User: What is the target?

Reply: It is a bacterial toxin of the VapC family, part of a type II toxin-antitoxin system.

User: Here are the sequences of the target and a 79-residue starting minibinder. Where do they meet?

Target: MYLLDTNIISELRKRDRANPGVTRFFRQIAEEEVITYLSVITIGELRRGVDIIQYRGDVTQAKSLETWLQIIIDRYAENILDFGREEAQIWGRLRVPHPKNALDKQIAATALIYDLTLVTRNIKDFTATGVSLLNPFE

Starting binder: ARLGLSVDELREFIAAFRKRHKERLRKRLKRLRRRSALGPDAFEINFALFLMLISGSGNASEDDRRFIERMRERYRRRA

A model of the two together, with the target as the first chain:
Amino acid sequence: MYLLDTNIISELRKRDRANPGVTRFFRQIAEEEVITYLSVITIGELRRGVDIIQYRGDVTQAKSLETWLQIIIDRYAENILDFGREEAQIWGRLRVPHPKNALDKQIAATALIYDLTLVTRNIKDFTATGVSLLNPFE
Amino acid sequence: ARLGLSVDELREFIAAFRKRHKERLRKRLKRLRRRSALGPDAFEINFALFLMLISGSGNASEDDRRFIERMRERYRRRA
Repeated sequence: MYLLDTNIISELRKRDRANPGVTRFFRQIAEEEVITYLSVITIGELRRGVDIIQYRGDVTQAKSLETWLQIIIDRYAENILDFGREEAQIWGRLRVPHPKNALDKQIAATALIYDLTLVTRNIKDFTATGVSLLNPFE
Repeated sequence: ARLGLSVDELREFIAAFRKRHKERLRKRLKRLRRRSALGPDAFEINFALFLMLISGSGNASEDDRRFIERMRERYRRRA
């Protein structure tokens, strides 16, 4: 079972310009019916990305991205994982002694709690967390 | 030095934490499975994501078209 990082979901917007490894990954999980999840933190990061585009005045792109985001939220439904008190304790531990990359470490804490493989481009940001990792970009 | 946690020390902490909260985590997983069963299943989610990925391409390959048709047929058989 996989937890998809923000950069994997964001690759969907590139369509035919998406990394071939990521395209192959999405084909494979559809064929094998692999269970995938998103963190609520990823939803927040995607919302932030849409709202930055809106704030910058690119209203046409912001509207397209809003529709795209709503499709993701609707499709994942209850497969969007909350960040609760157990995750918060793991998260606190992951920030000692190095507090940086706090949002990544929240996502890692969710993966550790549920024993999920985290799918991400940014292996380096997660190696110290002990989470199982997959980088489809490679 | 010893100021940073090793991956092994973190794995031991996580294992101990999961053991200490075992019943609560089991209930959370059971609730998650029940809630997920009310929404799209793994096939419906993953196939929708794949379709989003290729939907803007005028260059959908013959292999992509065969894959889509195979997955649609498989979905029909699950009903």

Reply: The binder's first helix lies along target Glu86, Ile90, Arg93 and Leu112 to Tyr114. Its second covers a largely hydrophobic patch around target Leu12, Phe26 and Tyr76, and its third faces the charged target residues Arg27, Glu31 and Glu33. All structures and binding effects discussed here are computed predictions, not measurements.

User: The first trial changes the binder with Ile14Met, Arg28Tyr, Ser55Arg and Arg74His. What happens?

Reply: Predicted affinity falls sharply, and the starting binder remains the working design. No reliable complex emerges, so the new contacts are unknown. Originally, Arg28 in the first helix forms salt bridges with target Glu86 and Glu87, and Arg74 in the third pairs with target Glu33. Removing both positive charges is a plausible cause, though simultaneous substitutions cannot be judged separately.

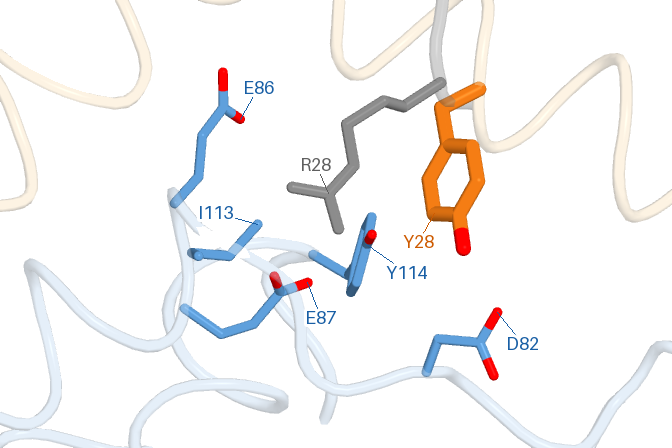
Arg28Tyr near target Glu86, Glu87 and Tyr114, with the old side chain gray, the new one orange and target residues blue. Dashes in these pictures mark polar contacts in a single prediction; the description keeps to bonds found in a majority of the models.

User: What about Arg28His, Phe43Tyr, Ala48Met and Arg70Phe?

Reply: The result is a large fall in predicted affinity. His28 rests against target Tyr114 but lacks arginine's hydrogen bond to it and both salt bridges. Phe70 gives up the salt bridge to target Glu31. Tyr43 and Met48 keep their predecessors' partners, so the lost charge pairs are the likelier explanation.

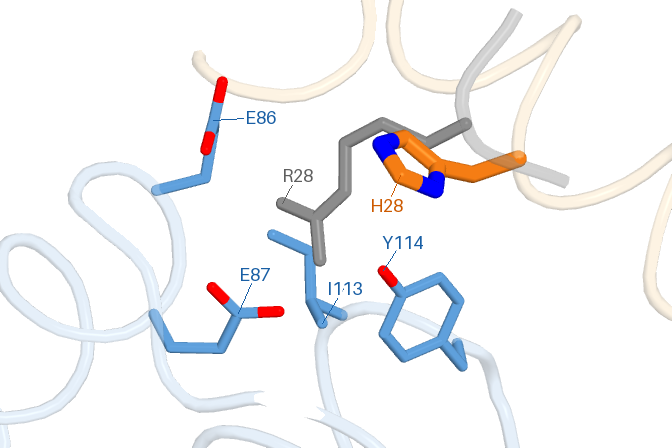
Arg28His near target Glu86, Glu87 and Tyr114.

User: How do Arg24Lys, Pro40Arg, Leu53Phe and Arg74Met fare?

Reply: Predicted affinity drops steeply. Met74 loses both the salt bridge to target Glu33 and a hydrogen bond to the backbone of target Glu31. In the second helix, Phe53 trades target Arg15 and Phe26 for Ala18, perhaps because a ring fits differently. Arg40, in a loop, loses proline's contact with target Arg75, while Lys24 preserves the pairing with target Glu86.

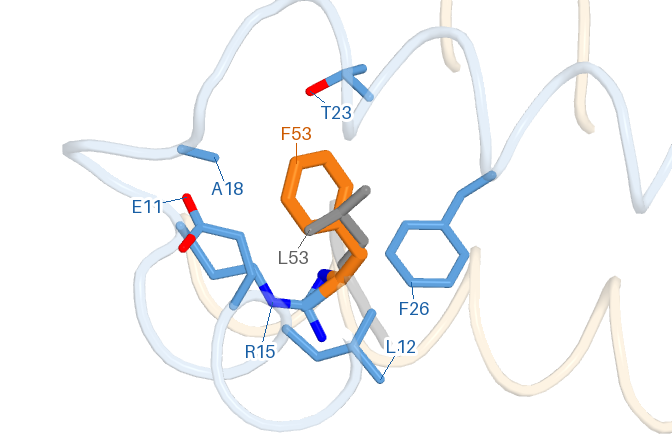
Leu53Phe among target Leu12, Arg15, Ala18, Thr23 and Phe26.

User: And Leu3Phe, Ala42Val, Arg74Gly and Arg78Gln?

Reply: Predicted affinity falls a long way. Val42 extends alanine's contact with target Ile35 to Glu33 and Val34, but binder Asn46 loses its hydrogen bond to target Thr36. Gly74 has no side chain to reach target Glu33, and glycine may also weaken the helix. Positions 3 and 78 have little contact either way.

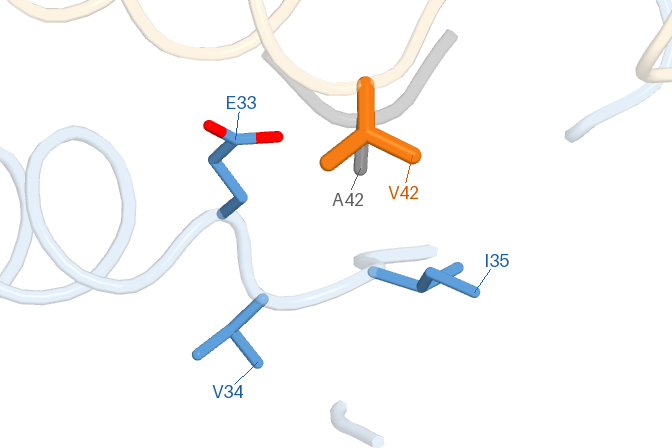
Ala42Val beside target Glu33, Val34 and Ile35.

User: What comes of Phe13His, Phe17Leu, Arg28Asn and Arg78Lys?

Reply: Predicted affinity falls heavily, with no trustworthy placement of the binder. In the working design, Phe13 and Phe17 of the first helix both cover target Ile90, and Phe13 also lies against target Arg93. Shrinking this hydrophobic pair while removing Arg28's charge could undermine that helix's hold.

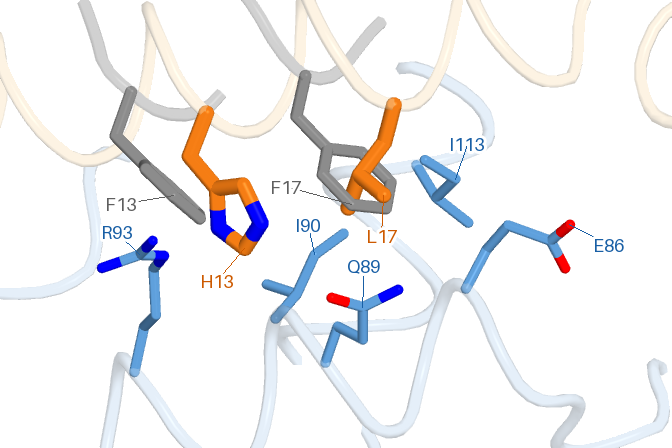
Phe17Leu and Phe13His near target Glu86, Gln89, Ile90 and Arg93.

User: Next come Leu3Trp, Gly4Phe, Leu5Tyr and Phe67His.

Reply: Predicted affinity falls. In the opening loop, Trp3 only grazes the target, Phe4 gains contact with target Pro97, and Tyr5 stays on target Arg93. In the third helix, His67 adds a hydrogen bond to target Glu31 but loses target Ala30. Binder Asn46's bond to target Thr36 also disappears. Gains on exposed surface may not repay these losses.

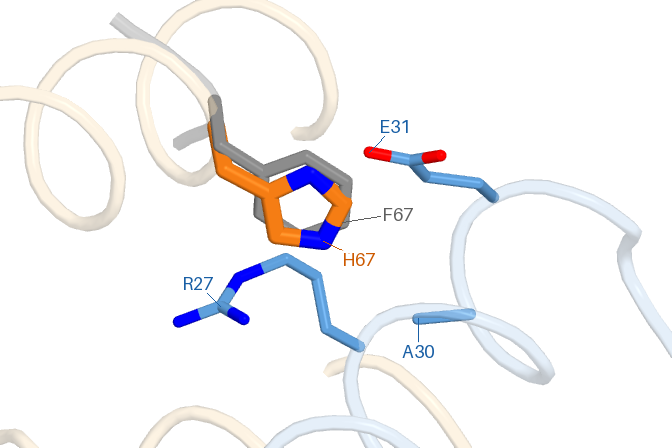
Phe67His beside target Arg27, Ala30 and Glu31.

User: What do Ala1Ser, Leu5Ser, Ile14Leu and Phe43His do?

Reply: Predicted affinity is about unchanged, so the working design stays. Leu14 sits on target Ile90 and Leu112 as isoleucine does, a like-for-like hydrophobic exchange. Ser5 lets go of target Arg93, His43 only brushes target Glu33, and position 1 remains free. The contacts given up seem to be of modest value.

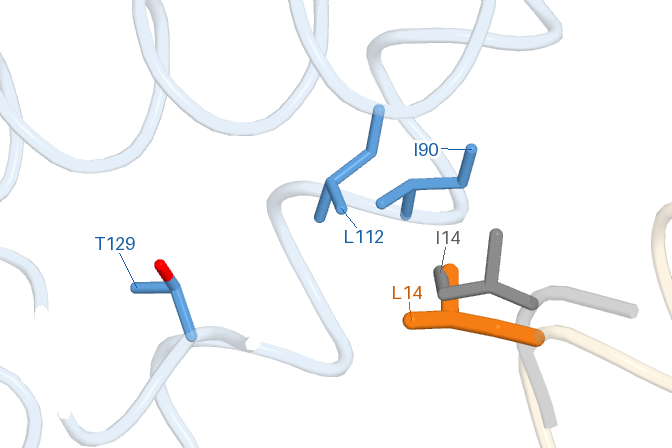
Ile14Leu near target Ile90, Leu112 and Thr129.

User: How about Phe13Leu, Ile14Val, Leu32Phe and Ala42Gln?

Reply: There is a steep fall in predicted affinity. Phe32, late in the first helix, spreads onto target Glu78 to Ile80 but leaves Tyr114, and Gln42 adds hydrogen bonds to target Val34, Thr36 and Asn79. Val14 keeps its partners, while Leu13 loses target Ile90 and scarcely reaches Arg93. Weaker packing there may outweigh the additions.

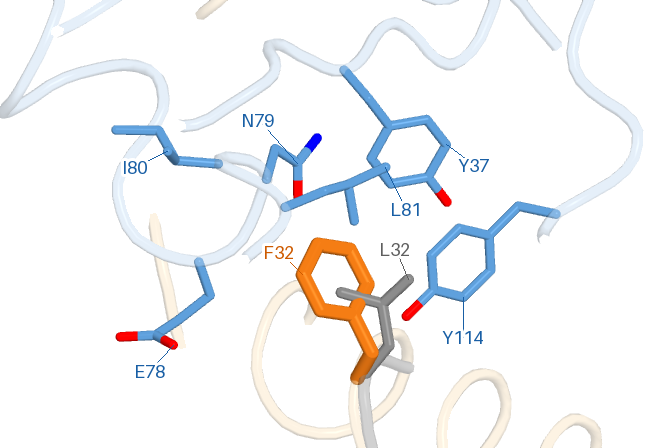
Leu32Phe among target Tyr37, Glu78 to Leu81, and Tyr114.

User: What follows from Arg18Lys, Ala42Ser, Phe43His and Leu49Met?

Reply: Predicted affinity rises, and this becomes the working design. In the first helix, Lys18 keeps arginine's hydrogen bond to the backbone of target Leu112, adds one to Ile113's backbone, and forms a salt bridge with target Asp115. In the second, flexible Met49 retains target Leu12, Phe26 and Tyr76 and also reaches Arg75. Ser42 exchanges packing on target Ile35 for a hydrogen bond to Asn79, and His43 leaves target Glu33. Lys18 and Met49 are plausible contributors, but neither is tested alone.

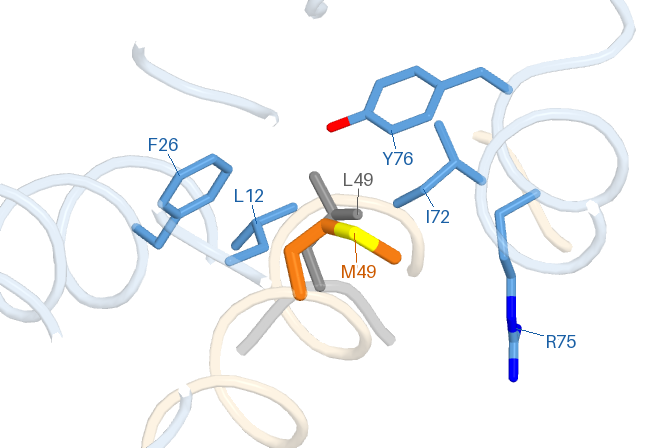
Leu49Met among target Leu12, Phe26, Arg75 and Tyr76.

User: From there, what about Phe13Tyr, Leu29Ile, Leu32Val and Ile45Leu?

Reply: Predicted affinity rises, and all four carry forward into the working design. Ile29 in the first helix settles against target Tyr114, which leucine only grazes. The smaller Val32 still meets target Tyr37, Leu81 and Tyr114, and Leu45 keeps target Arg75 and Tyr76. Tyr13 retains target Arg93 but loses Ile90, and Ser42's bond to target Asn79 goes. A better fit around target Tyr114 may help, though the contacts explain the gain only partly.

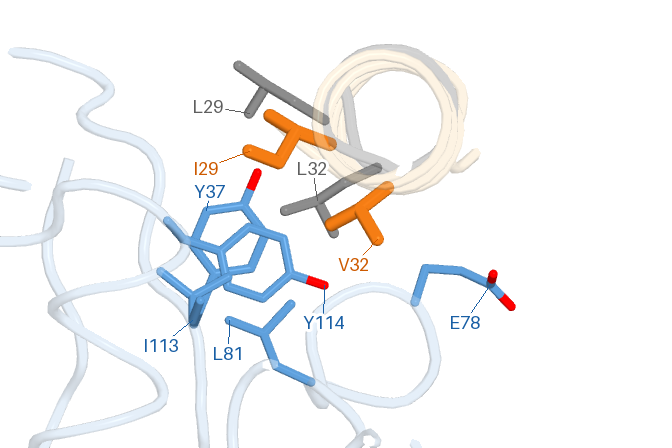
Leu32Val and Leu29Ile near target Tyr37, Leu81 and Tyr114.

User: What is the effect of Arg24Trp, Ile29Met, Ala48Gln and Met49Trp?

Reply: This set lowers predicted affinity. Trp49 adds target Trp68 and Ile72 and hydrogen-bonds to Tyr76, Met29 stays on target Tyr114, and Gln48 makes no lasting contact. Trp24, however, replaces a salt bridge to target Glu86 with packing, and binder Arg28 loses its bridge to that glutamate too. Leaving this acid unpaired may cost more than the larger ring at 49 gains.

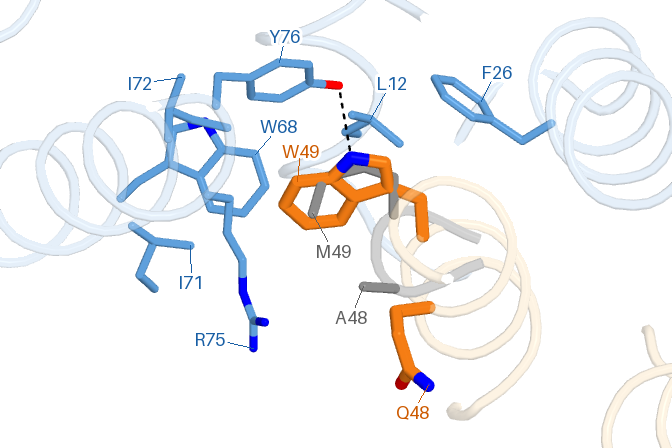
Met49Trp and Ala48Gln near target Phe26, Trp68, Ile72, Arg75 and Tyr76.

User: And Tyr13Val, Met49Ile, Met52Lys and Tyr75Leu?

Reply: Predicted affinity falls. Ile49 no longer reaches target Arg75, and Lys52 loses methionine's contact with target Leu12, bringing a charge near a hydrophobic patch. Val13 still touches target Arg93, and binder position 75 is peripheral either way. Thinner coverage by the second helix is one likely cause.

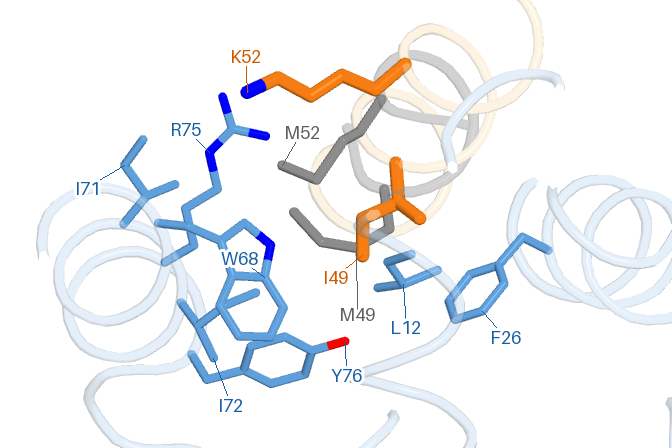
Met49Ile and Met52Lys near target Leu12, Phe26, Arg75 and Tyr76.

User: What happens with Leu5Phe, Leu45Tyr, Phe47Tyr and Ile54Tyr?

Reply: Predicted affinity falls markedly. Phe5 adds target Val96, and Tyr45 keeps target Arg75 and Tyr76 while bonding to the backbone of Thr36. Tyr47 and Tyr54 offer almost no contact. Elsewhere, binder Val32 loses target Tyr37, and Lys18 loses its bond to target Ile113. The added bulk may shift the helices, but the contacts do not clearly account for so large a fall.

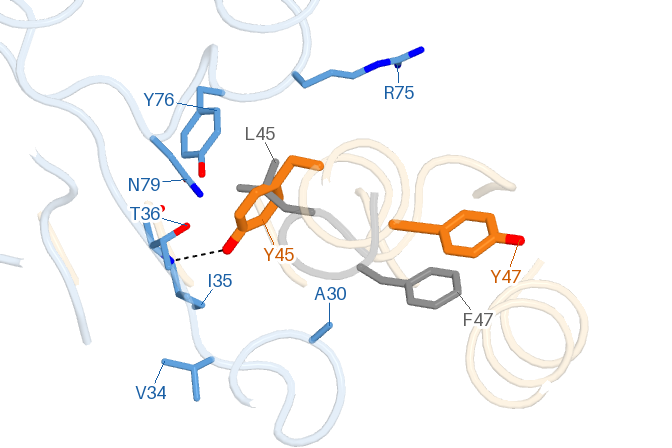
Leu45Tyr and Phe47Tyr near target Ala30, Thr36, Arg75 and Tyr76.

User: How do Leu10Met, Tyr13Trp, Phe50Trp and Leu53Ile compare?

Reply: Predicted affinity holds roughly level, and the working design is kept. Met10 still meets target Arg93, Leu94 and Thr129, Trp13 regains target Ile90, and Trp50 covers target Thr23, Phe26 and Arg27 as phenylalanine does. Ile53 loses target Val22 and a backbone hydrogen bond with Asp16. These positions appear to accept side chains of similar character.

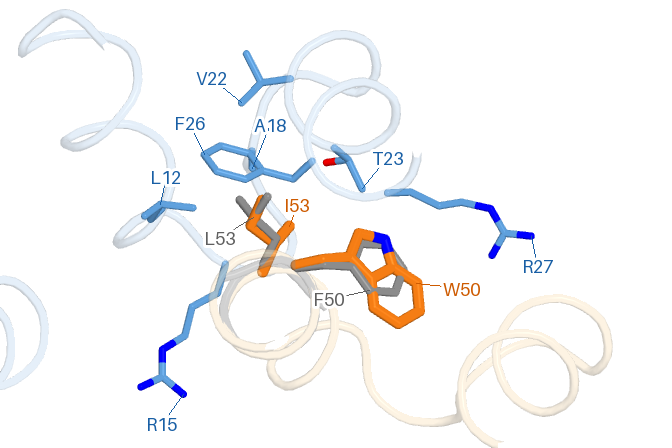
Leu53Ile and Phe50Trp near target Leu12, Val22, Thr23, Phe26 and Arg27.

User: What about Leu10Arg, Phe17Leu, Val32Ile and Arg74Gln?

Reply: Predicted affinity drops substantially. Arg10 bonds to the backbones of target Val96 and Ala128 but gives up packing on Arg93 and Thr129. Leu17 loses target Ile90, and neutral Gln74 loses target Glu31 and Glu33. Ile32 keeps valine's partners, so suspicion falls on the other three.

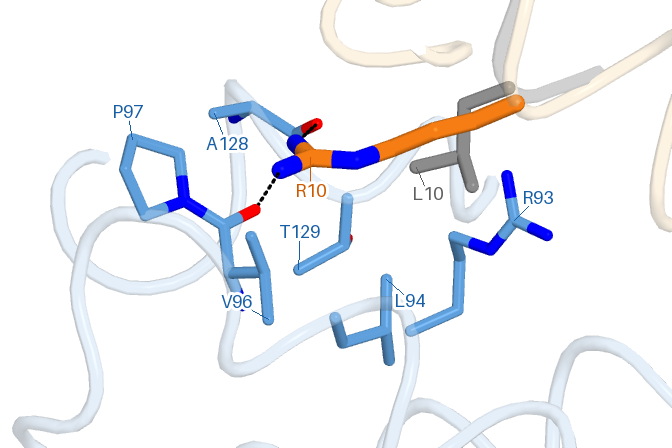
Leu10Arg among target Arg93, Leu94, Val96, Ala128 and Thr129.

User: And Ala1Gln, Tyr13Phe, Phe50Trp and Leu53Ile?

Reply: Predicted affinity barely moves, leaving the working design in place. Gln1 stays free, and Phe13 lies on target Arg93 as tyrosine does, suggesting that the hydroxyl matters little. Trp50 again keeps its partners, while Ile53 again loses target Val22 and Asp16. That pair looks tolerated, with no sign of benefit.

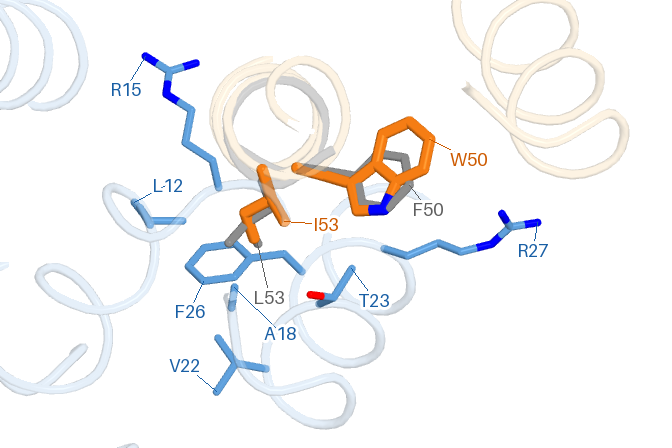
Leu53Ile and Phe50Trp beside target Leu12, Val22, Thr23 and Phe26.

User: What results from Lys18Glu, Asp63Asn, Phe67Glu and Tyr75Trp?

Reply: A large fall in predicted affinity follows. Glu18 loses all of lysine's contacts, as expected for an acid facing target Asp115 and backbone carbonyls. Asn63 drops a salt bridge to target Arg27. Glu67 makes one with that arginine but sits close to the like-charged target Glu31, and Trp75 has no stable contact. Mismatched charges probably contribute.

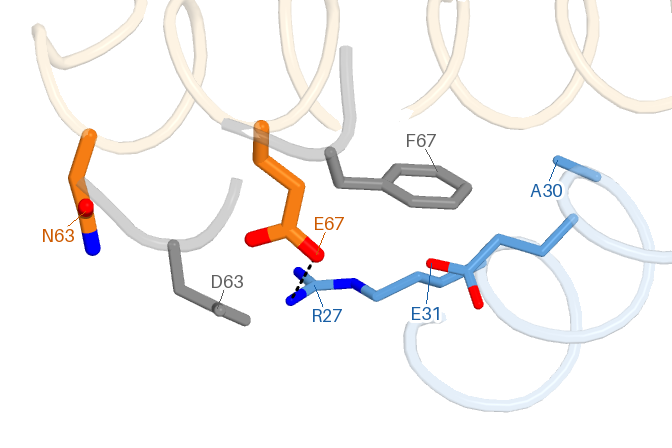
Phe67Glu and Asp63Asn near target Arg27, Ala30 and Glu31.

User: How do Tyr13Met, Phe17Met, Lys18Arg and Asn46Tyr turn out?

Reply: Predicted affinity falls sharply, and no dependable complex is modelled. In the working design, Asn46 of the second helix hydrogen-bonds to target Thr36 and the backbones of Ile29 and Val34, a network that bulky tyrosine is unlikely to reproduce. The rings that lie on target Arg93 and Ile90 also go. Arg18 simply restores the starting residue, making it a weaker suspect.

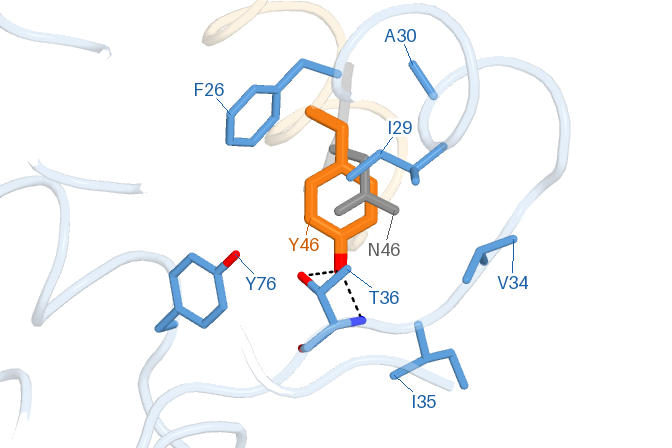
Asn46Tyr among target Ile29, Ala30, Val34 and Thr36.

User: Which design is best overall?

Reply: It is the working design from the tenth trial, carrying Phe13Tyr, Arg18Lys, Leu29Ile, Leu32Val, Ala42Ser, Phe43His, Ile45Leu and Leu49Met. Its predicted affinity is far above the starting binder's, and its interface is modelled with confidence.

Its sequence is: ARLGLSVDELREYIAAFKKRHKERLRKRIKRVRRRSALGPDSHELNFAMFLMLISGSGNASEDDRRFIERMRERYRRRA

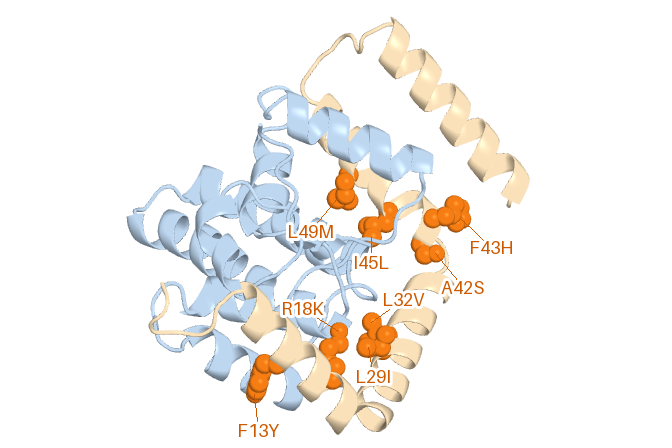
The whole final complex, with the target pale blue, the binder pale orange and side chains that differ from the start as orange spheres.

User: What does this target want from a binder?

Reply: Substitutions come in groups, so preferences at single positions are inferences. In the binder's first helix, the predictions favor hydrophobic residues at 10 and 14, an aromatic ring at 13 against target Arg93, Phe17 over target Ile90, and compact aliphatic residues at 29 and 32 beside target Tyr114. In the second, they favor Asn46 for its hydrogen bonds, with Leu45, Met49, an aromatic at 50, Met52 and leucine or isoleucine at 53 covering the patch around target Leu12, Phe26 and Tyr76.

They also favor matched charges: binder Lys18 with target Asp115, binder Arg24 and Arg28 with target Glu86, binder Arg70 and Arg74 with target Glu31 and Glu33, and binder Asp63 and Asp64 with target Arg27. Every trial that replaces Phe17, Arg28 or Arg74 shows a large fall in predicted affinity. The predictions argue against removing those charge pairs, putting charges at hydrophobic positions such as 10 and 52, or adding bulk merely to touch more of the target.